User: The target is a DUF1579 domain-containing protein from the Bacteroidota/Chlorobiota group, possibly just one domain of it.

Target sequence: METQEIAHNHLDKFVGKWNTQGLVLPTNTSAGIEVKGSDTYEWLPGGYFLLHKVDVSIGDDKVQTFEVIGLDKDANHYTMQHYDNKGNSGSMTATLADDLWIFKGESLLFKGRFSEEDTVFSGVWEQLNKEKVWTPYMNIKLSRDLS

Starting minibinder, 94 residues: SRRKRERSEEEYEELDREALEEAAEKVEEALEDEELDAEEVYEKLKQLAANLKSEKQRKTMKMALAFAEDEEDEEQLRRQIAIPLMVLRALLAQ

Computed backbone of the complex, before any changes:
């Protein structure tokens, strides 16, 4: 199989609509915050880039993000470029190894995997704290919307 | 049970918090020492979470536990269960 075909197969697992549940984790000084909404993934024309749309509420805060995912140097490395409803934009990298997806930016890190016959994608966002230690920040669980 | 909940509410809640903190510590130690597997820890955390005094705390704990729900691989569940343990400890410290 060629690299592009393998990458397409890896990303194809995301395609569809997902119901999103999450939790911004409580600390000893802050309450947990519920995350609710949806995530969708669809191929752009040509089949080289996956369009990911996030539409969630984090407590009272609506977060809407447009993200384009594409093959990087090989079938285990991907680029992610995003733009949101707060005027922010940025990039992250994704790696896939041993069925573990890792999304990494400057101060954010996500680790997650598919389960339940690819009907669930779930993981944990971590952030770099003041002591430069990666600390869990938010759990996310996507459940495939089959309706 | 009915017997467990017939005690005084305020006094019982104070003992329940201290007892919950101690129980959470023992569950964490038992997981680290492999005296309990991750599924046993998951079920114990569900029981402890039911004793959190506020509805918001109980809902938060339920959401935290849902992320480890239905994980069949013991090694993955061990990694996932660390988060609900951390959440329980944080809620009890509030």
């Amino acid at each position: 199989m060629e690299t592009q075909e393998i990458a397409h197969n890896h990303l194809d697992k995301f395609v569809g609509k997902w119901n999103t549940q999450g939790l911004v984790l409580p600390t000893n000084t802050s309450a947990g915050i519920e995350v609710k909404g949806s995530d969708t993934y669809e191929w752009l024309p040509g089949g080289y880039f996956l369009l990911h749309k996030v539409d969630v509420s984090i407590g009272d805060d609506k977060v809407q993000t447009f993200e384009v995912i594409g093959l990087d140097k090989d079938a285990n490395h991907y680029t992610m470029q995003h733009y949101d409803n707060k005027g922010n934009s940025g990039s992250m990298t994704a790696t896939l190894a041993d069925d573990l997806w890792i999304f990494k930016g400057e101060s954010l890190l996500f680790k997650g995997r598919f389960s339940e016959e690819d009907t669930v994608f779930s993981g944990v966002w971590e952030q770099l704290n003041k002591e430069k230690v990666w600390t869990p920040y938010m759990n996310i669980k996507l459940s495939r919307d089959l309706s | 049970s009915r017997r467990k909940r017939e005690r005084s509410e305020e006094e019982y809640e104070e003992l329940d918090r201290e007892a919950l903190e101690e129980a959470a510590e023992k569950v964490e130690e038992a997981l680290e020492d492999e005296e309990l597997d991750a599924e046993e820890v998951y079920e114990k955390l569900k029981q402890l979470a039911a004793n959190l005094k506020s509805e918001k705390q109980r809902k938060t704990m339920k959401m935290a536990l849902a992320f480890a729900e239905d994980e069949e691989d013991e090694e993955q569940l061990r990694r996932q269960i660390a988060i609900p343990l951390m959440v329980l400890r944080a809620l009890l410290a509030q």

Where do they meet?

Expert: The site is a set of target strands and an adjoining loop. From binder helix 3, Met63 rests against target Leu23 and Glu34, and Phe67 against target Gly22 and Asn139 through Lys141. Binder helix 4 runs across target Pro136, Leu25, Pro26 and Thr27. Every structure and outcome here is a computational prediction, not a measurement.

User: Taking the best design so far as the incumbent, what does Ala66Asp + Phe67Arg do to the binder?

Expert: It is predicted to destabilize the complex greatly. Ala66 only grazes target Lys141, while Phe67 lies against the strands. The variant has no reliable placement. Trading an aromatic ring for a positive charge near a lysine may be costly, but the substitutions are not separated.

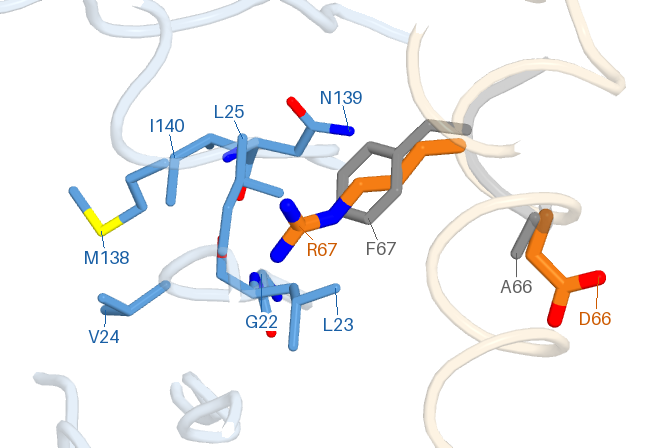
Ala66Asp + Phe67Arg laid onto the earlier pose, with old side chains gray, new ones orange and target residues, including Gly22, Leu23 and Asn139, blue. In every panel, a dashed line is a polar contact in that particular model; the text follows the consensus of the predictions, so the two can differ.

User: What about Ala66Glu?

Expert: It comes out ahead in the prediction and becomes the incumbent. Alanine's faint touch on target Lys141 gives way to no lasting contact. Attraction to that lysine from a distance is conceivable, but the contacts do not explain the gain.

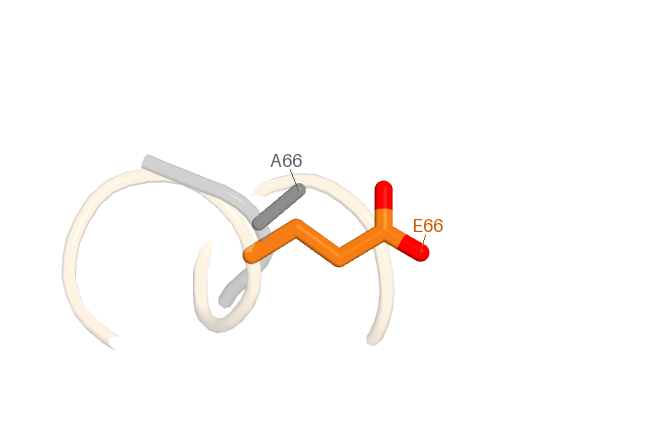
Ala66Glu, with no target residue near enough to draw.

User: And Met63Leu + Glu66Ser?

Expert: The predicted effect is positive, and both are carried forward. Leu63 keeps methionine's contacts with target Leu23 and Glu34 and adds Gln21, while Ser66 brushes target Lys141. Leucine may offer similar hydrophobic coverage with less flexibility, though either substitution could be responsible.

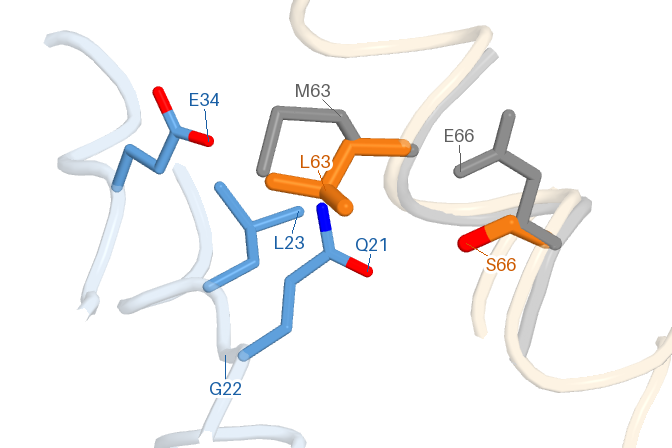
Met63Leu + Glu66Ser with target Gln21, Gly22, Leu23 and Glu34.

User: How does Lys56Pro fare?

Expert: It is computed to be highly unfavorable. Lys56 only skims target Ala31 and Gly32, yet the variant cannot be placed with confidence. Proline lacks the backbone hydrogen used in helical hydrogen bonds, so it may distort binder helix 3.

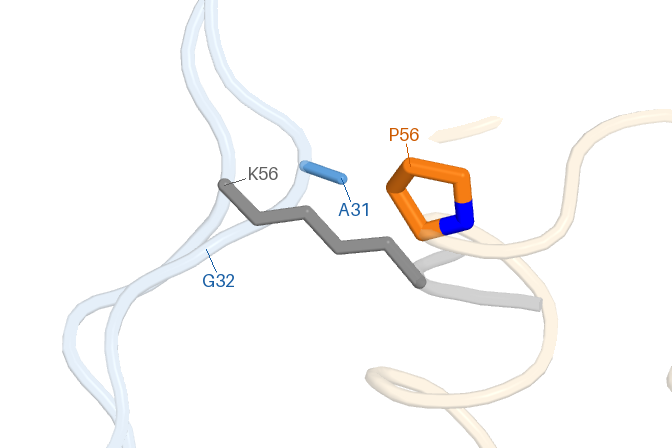
Lys56Pro beside target Ala31 and Gly32.

User: What happens with Leu63Val + Ala93Leu?

Expert: This variant comes out far behind in the prediction, without a dependable binding arrangement. In the incumbent, Leu63 meets target Gln21, Leu23 and Glu34, and Ala93 lightly touches target Asn28. Valine is shorter and less suited to helices, while leucine at 93 might crowd the target loop. Either could do the damage.

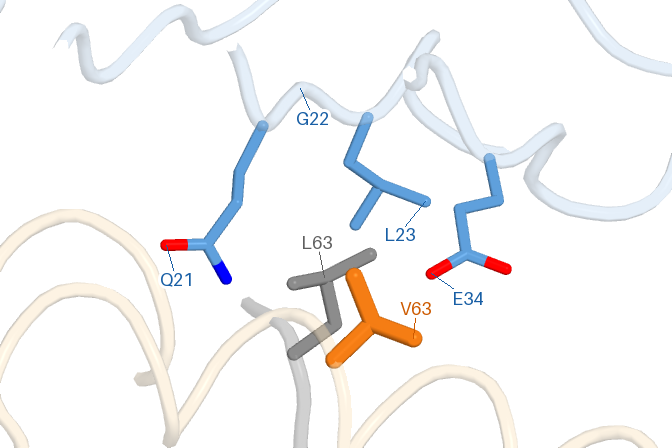
Leu63Val with target Gln21, Gly22, Leu23 and Glu34.

User: What about Phe67Leu + Pro84Tyr?

Expert: The pair is predicted to stabilize the complex and joins the incumbent. Leu67 retains the ring's contacts with target Gln21, Gly22, Leu23 and Asn139, giving up Ile140 and Lys141. Binder Ser66 gains a backbone hydrogen bond to target Lys141, and binder Asp70 gains one to target Ser115, along with contact to Glu116. Binder Thr60, Leu63 and Gln94 lose touch with target Leu23, Gln21 and Asn28, respectively.

Position 84 has no persistent target contact before or after, but removing proline may steady helix 4. Neither substitution can take sole credit.

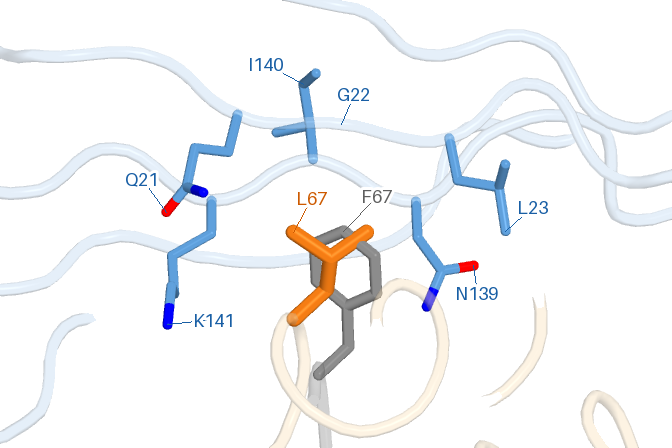
Phe67Leu with target Gln21 through Leu23 and Asn139 through Lys141.

User: And Leu63Met + Leu67His?

Expert: The predicted effect is strongly negative, and no trustworthy pose emerges. The incumbent's leucines share target Leu23, with Leu67 also covering target Gln21, Gly22 and Asn139. Earlier designs accommodate Met63, so the more polar histidine is the likelier cause, though it is not tested alone.

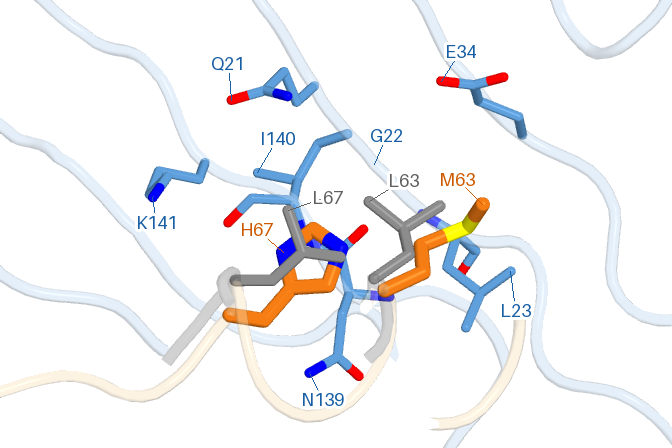
Leu63Met + Leu67His laid onto the earlier pose, near target Gly22, Leu23, Glu34 and Asn139.

User: What does Met86Gln do?

Expert: It comes out about level in the prediction, so the incumbent keeps methionine. Met86 leans on target Pro136, whereas glutamine hydrogen-bonds to that residue's backbone, perhaps an even trade. Binder Asp70 loses its backbone bond to target Ser115 and its contact with Val120, while binder Arg79 no longer sits close to the like charge of target Lys111.

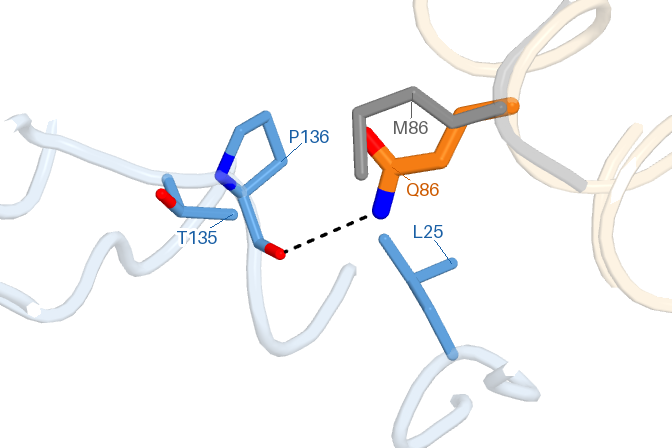
Met86Gln with target Leu25, Thr135 and Pro136.

User: How about Leu67Met + Glu69Arg?

Expert: Together they are predicted to destabilize the complex severely. Met67 keeps target Gly22, Leu23 and Asn139 and exchanges Gln21 for Lys141. In the binder loop, Glu69 only grazes target Lys141, while Arg69 settles against target Ser122. Neighboring Asp70 loses its hold on target Ser115, Glu116 and Val120. The charge reversal may rearrange the loop, but methionine could contribute too.

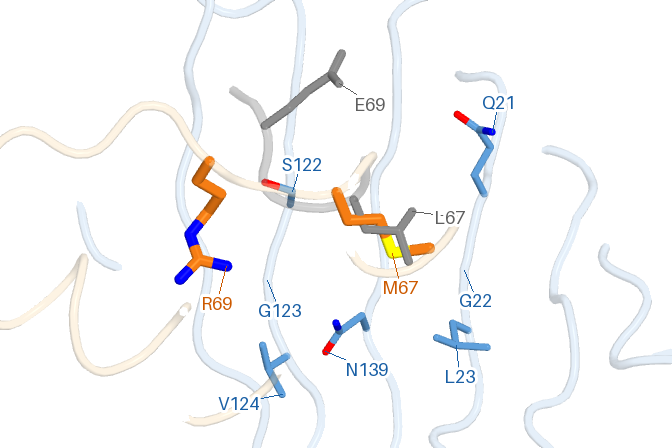
Leu67Met + Glu69Arg with target Gln21, Leu23, Ser122 and Asn139.

User: And Glu69Asp + Ala90Tyr?

Expert: That combination is computed to be very unfavorable, and its placement is uncertain. Glu69 has little contact to lose, but Ala90 sits against target Pro26 and Thr27, where a tyrosine ring may not fit. An effect of the shorter aspartate on the binder loop cannot be excluded.

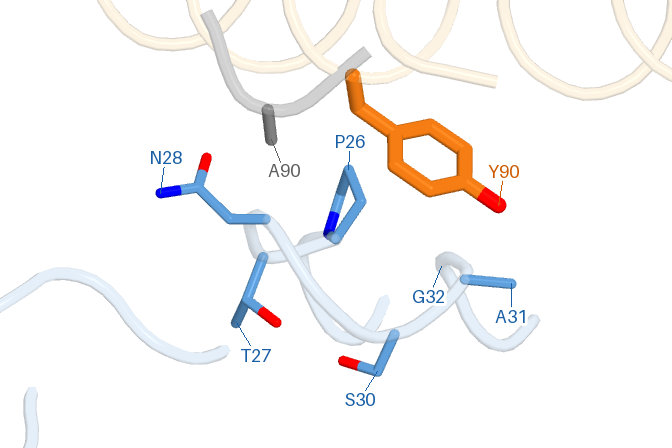
Ala90Tyr beside the target loop, including Pro26, Thr27 and Asn28.

User: What is the effect of Gln76Arg?

Expert: It falls far behind in the prediction. Glutamine just reaches target Leu100 and Arg113, and its replacement puts a positive charge close to that arginine, making repulsion a plausible cause. Binder Glu69 gains contact with target Ser122, but binder Asp70 again loses contacts with target Ser115, Glu116 and Val120.

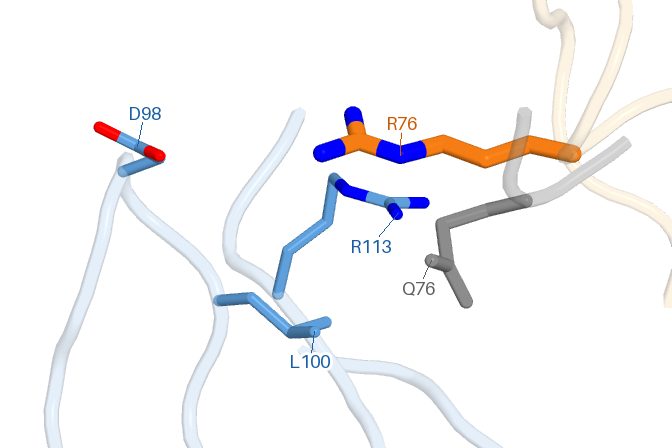
Gln76Arg with target Asp98, Leu100 and Arg113.

User: What about Ser66Tyr?

Expert: Its predicted effect is negative. Tyrosine preserves the backbone hydrogen bond to target Lys141, lies against that residue and target Gln21, and hydrogen-bonds to the latter. Meanwhile, binder Asp70 loses its links to target Ser115, Glu116 and Val120. The large ring may win local contacts at the expense of the loop's fit.

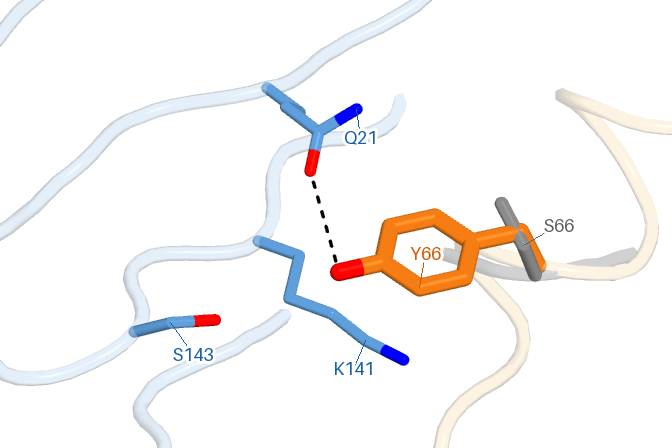
Ser66Tyr with target Gln21, Lys141 and Ser143.

User: How does Glu72Asn + Arg79Tyr compare?

Expert: It is computed to be unfavorable. Glu72 touches target Ser115 and hydrogen-bonds to the backbone of Glu116, despite their like charges, whereas Asn72 holds no stable contact. Arg79 lies along target Lys111 and Val124, bonds to the Lys111 backbone and forms a salt bridge with target Glu126.

Tyr79 meets target Val124 and Pro136, but loses Lys111 and replaces the salt bridge with a hydrogen bond. The same binder Asp70 contacts disappear, although binder Glu69 gains a bond to the backbone of target Gly123. Lost polar interactions at either position could explain the decline.

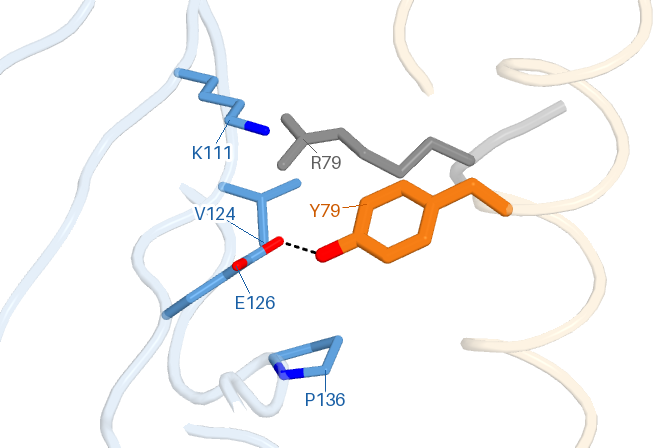
Arg79Tyr with target Lys111, Val124, Glu126 and Pro136.

User: And Asp70Tyr + Ile83Phe?

Expert: The prediction puts this variant far behind, and the pose shifts. Asp70 forms a salt bridge with target Lys141 besides contacting Ser115, Glu116 and Val120; Tyr70 engages nothing consistently. Ile83 nestles among target Leu25, Val124 and Pro136, whereas Phe83 meets target Leu23 and Asn139.

Binder Lys56 and Thr60 pick up target Ala31 and Gly32, but binder Ser66 and Glu72 lose their hydrogen bonds, and binder Arg79 approaches the like charge of target Arg113. Either the lost charge or the added bulk could drive the shift.

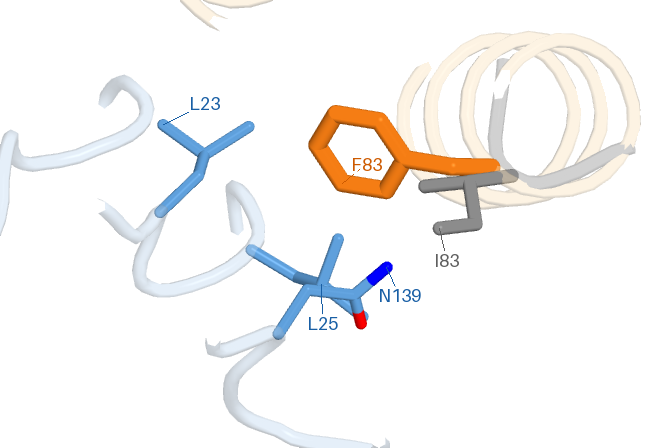
Ile83Phe, with the old binder laid onto the new pose, near target Leu23, Leu25 and Asn139.

User: What does Ile83Met + Tyr84His do?

Expert: It is predicted to destabilize the complex. Met83 keeps target Leu25, Val124 and Pro136 and adds Asn139, while neither residue at 84 holds onto the target. Binder Asp70 loses its Ser115 bond and Val120 contact on the target, and binder Glu72 also leaves Ser115. Similar Asp70 losses accompany the neutral Met86Gln, so they are an incomplete explanation. Methionine's flexibility or histidine's effect on the helix may matter.

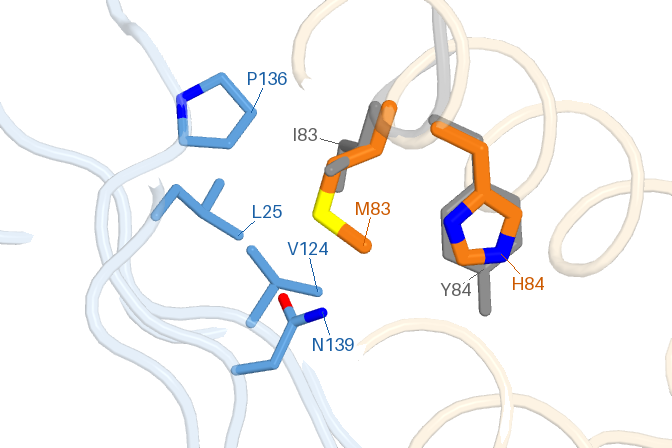
Ile83Met + Tyr84His with target Leu25, Val124, Pro136 and Asn139.

User: Which design is best overall?

Expert: The incumbent carrying Met63Leu + Ala66Ser + Phe67Leu + Pro84Tyr, which comes out far ahead of the start in the prediction and has a confidently modelled interface.

Final sequence: SRRKRERSEEEYEELDREALEEAAEKVEEALEDEELDAEEVYEKLKQLAANLKSEKQRKTMKLALSLAEDEEDEEQLRRQIAIYLMVLRALLAQ

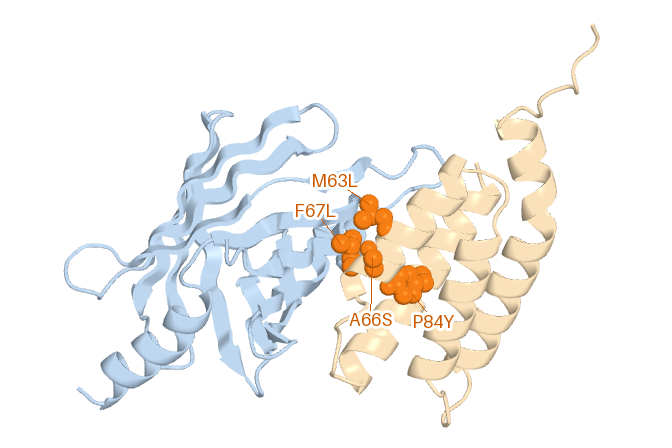
The final complex, with the target pale blue, the binder pale orange and side chains that differ from the start as orange spheres.

User: What does this target want from a binder?

Expert: The predictions favor medium-sized aliphatic side chains at the center: binder Leu63 and Leu67 around target Leu23, and binder Ile83 among target Leu25, Val124 and Pro136. Binder Val87 and the small Ala90 cover target Pro26. Position 86 accepts methionine or glutamine, and the favored design has serine at 66 and tyrosine at 84.

Around that center, they favor matched polar groups: binder Asp70 with target Lys141, binder Arg79 with target Glu126, and binder Glu72 and Gln94 with the target backbone.

They argue against proline at binder position 56, tyrosine at 66 and arginine at 76. With less certainty, because the substitutions come in pairs, they also disfavor valine at 63, arginine, histidine or methionine at 67, and aromatic rings at 70, 79, 83 and 90. An added local contact does not ensure a better prediction, so judge it alongside what the rest of the interface loses.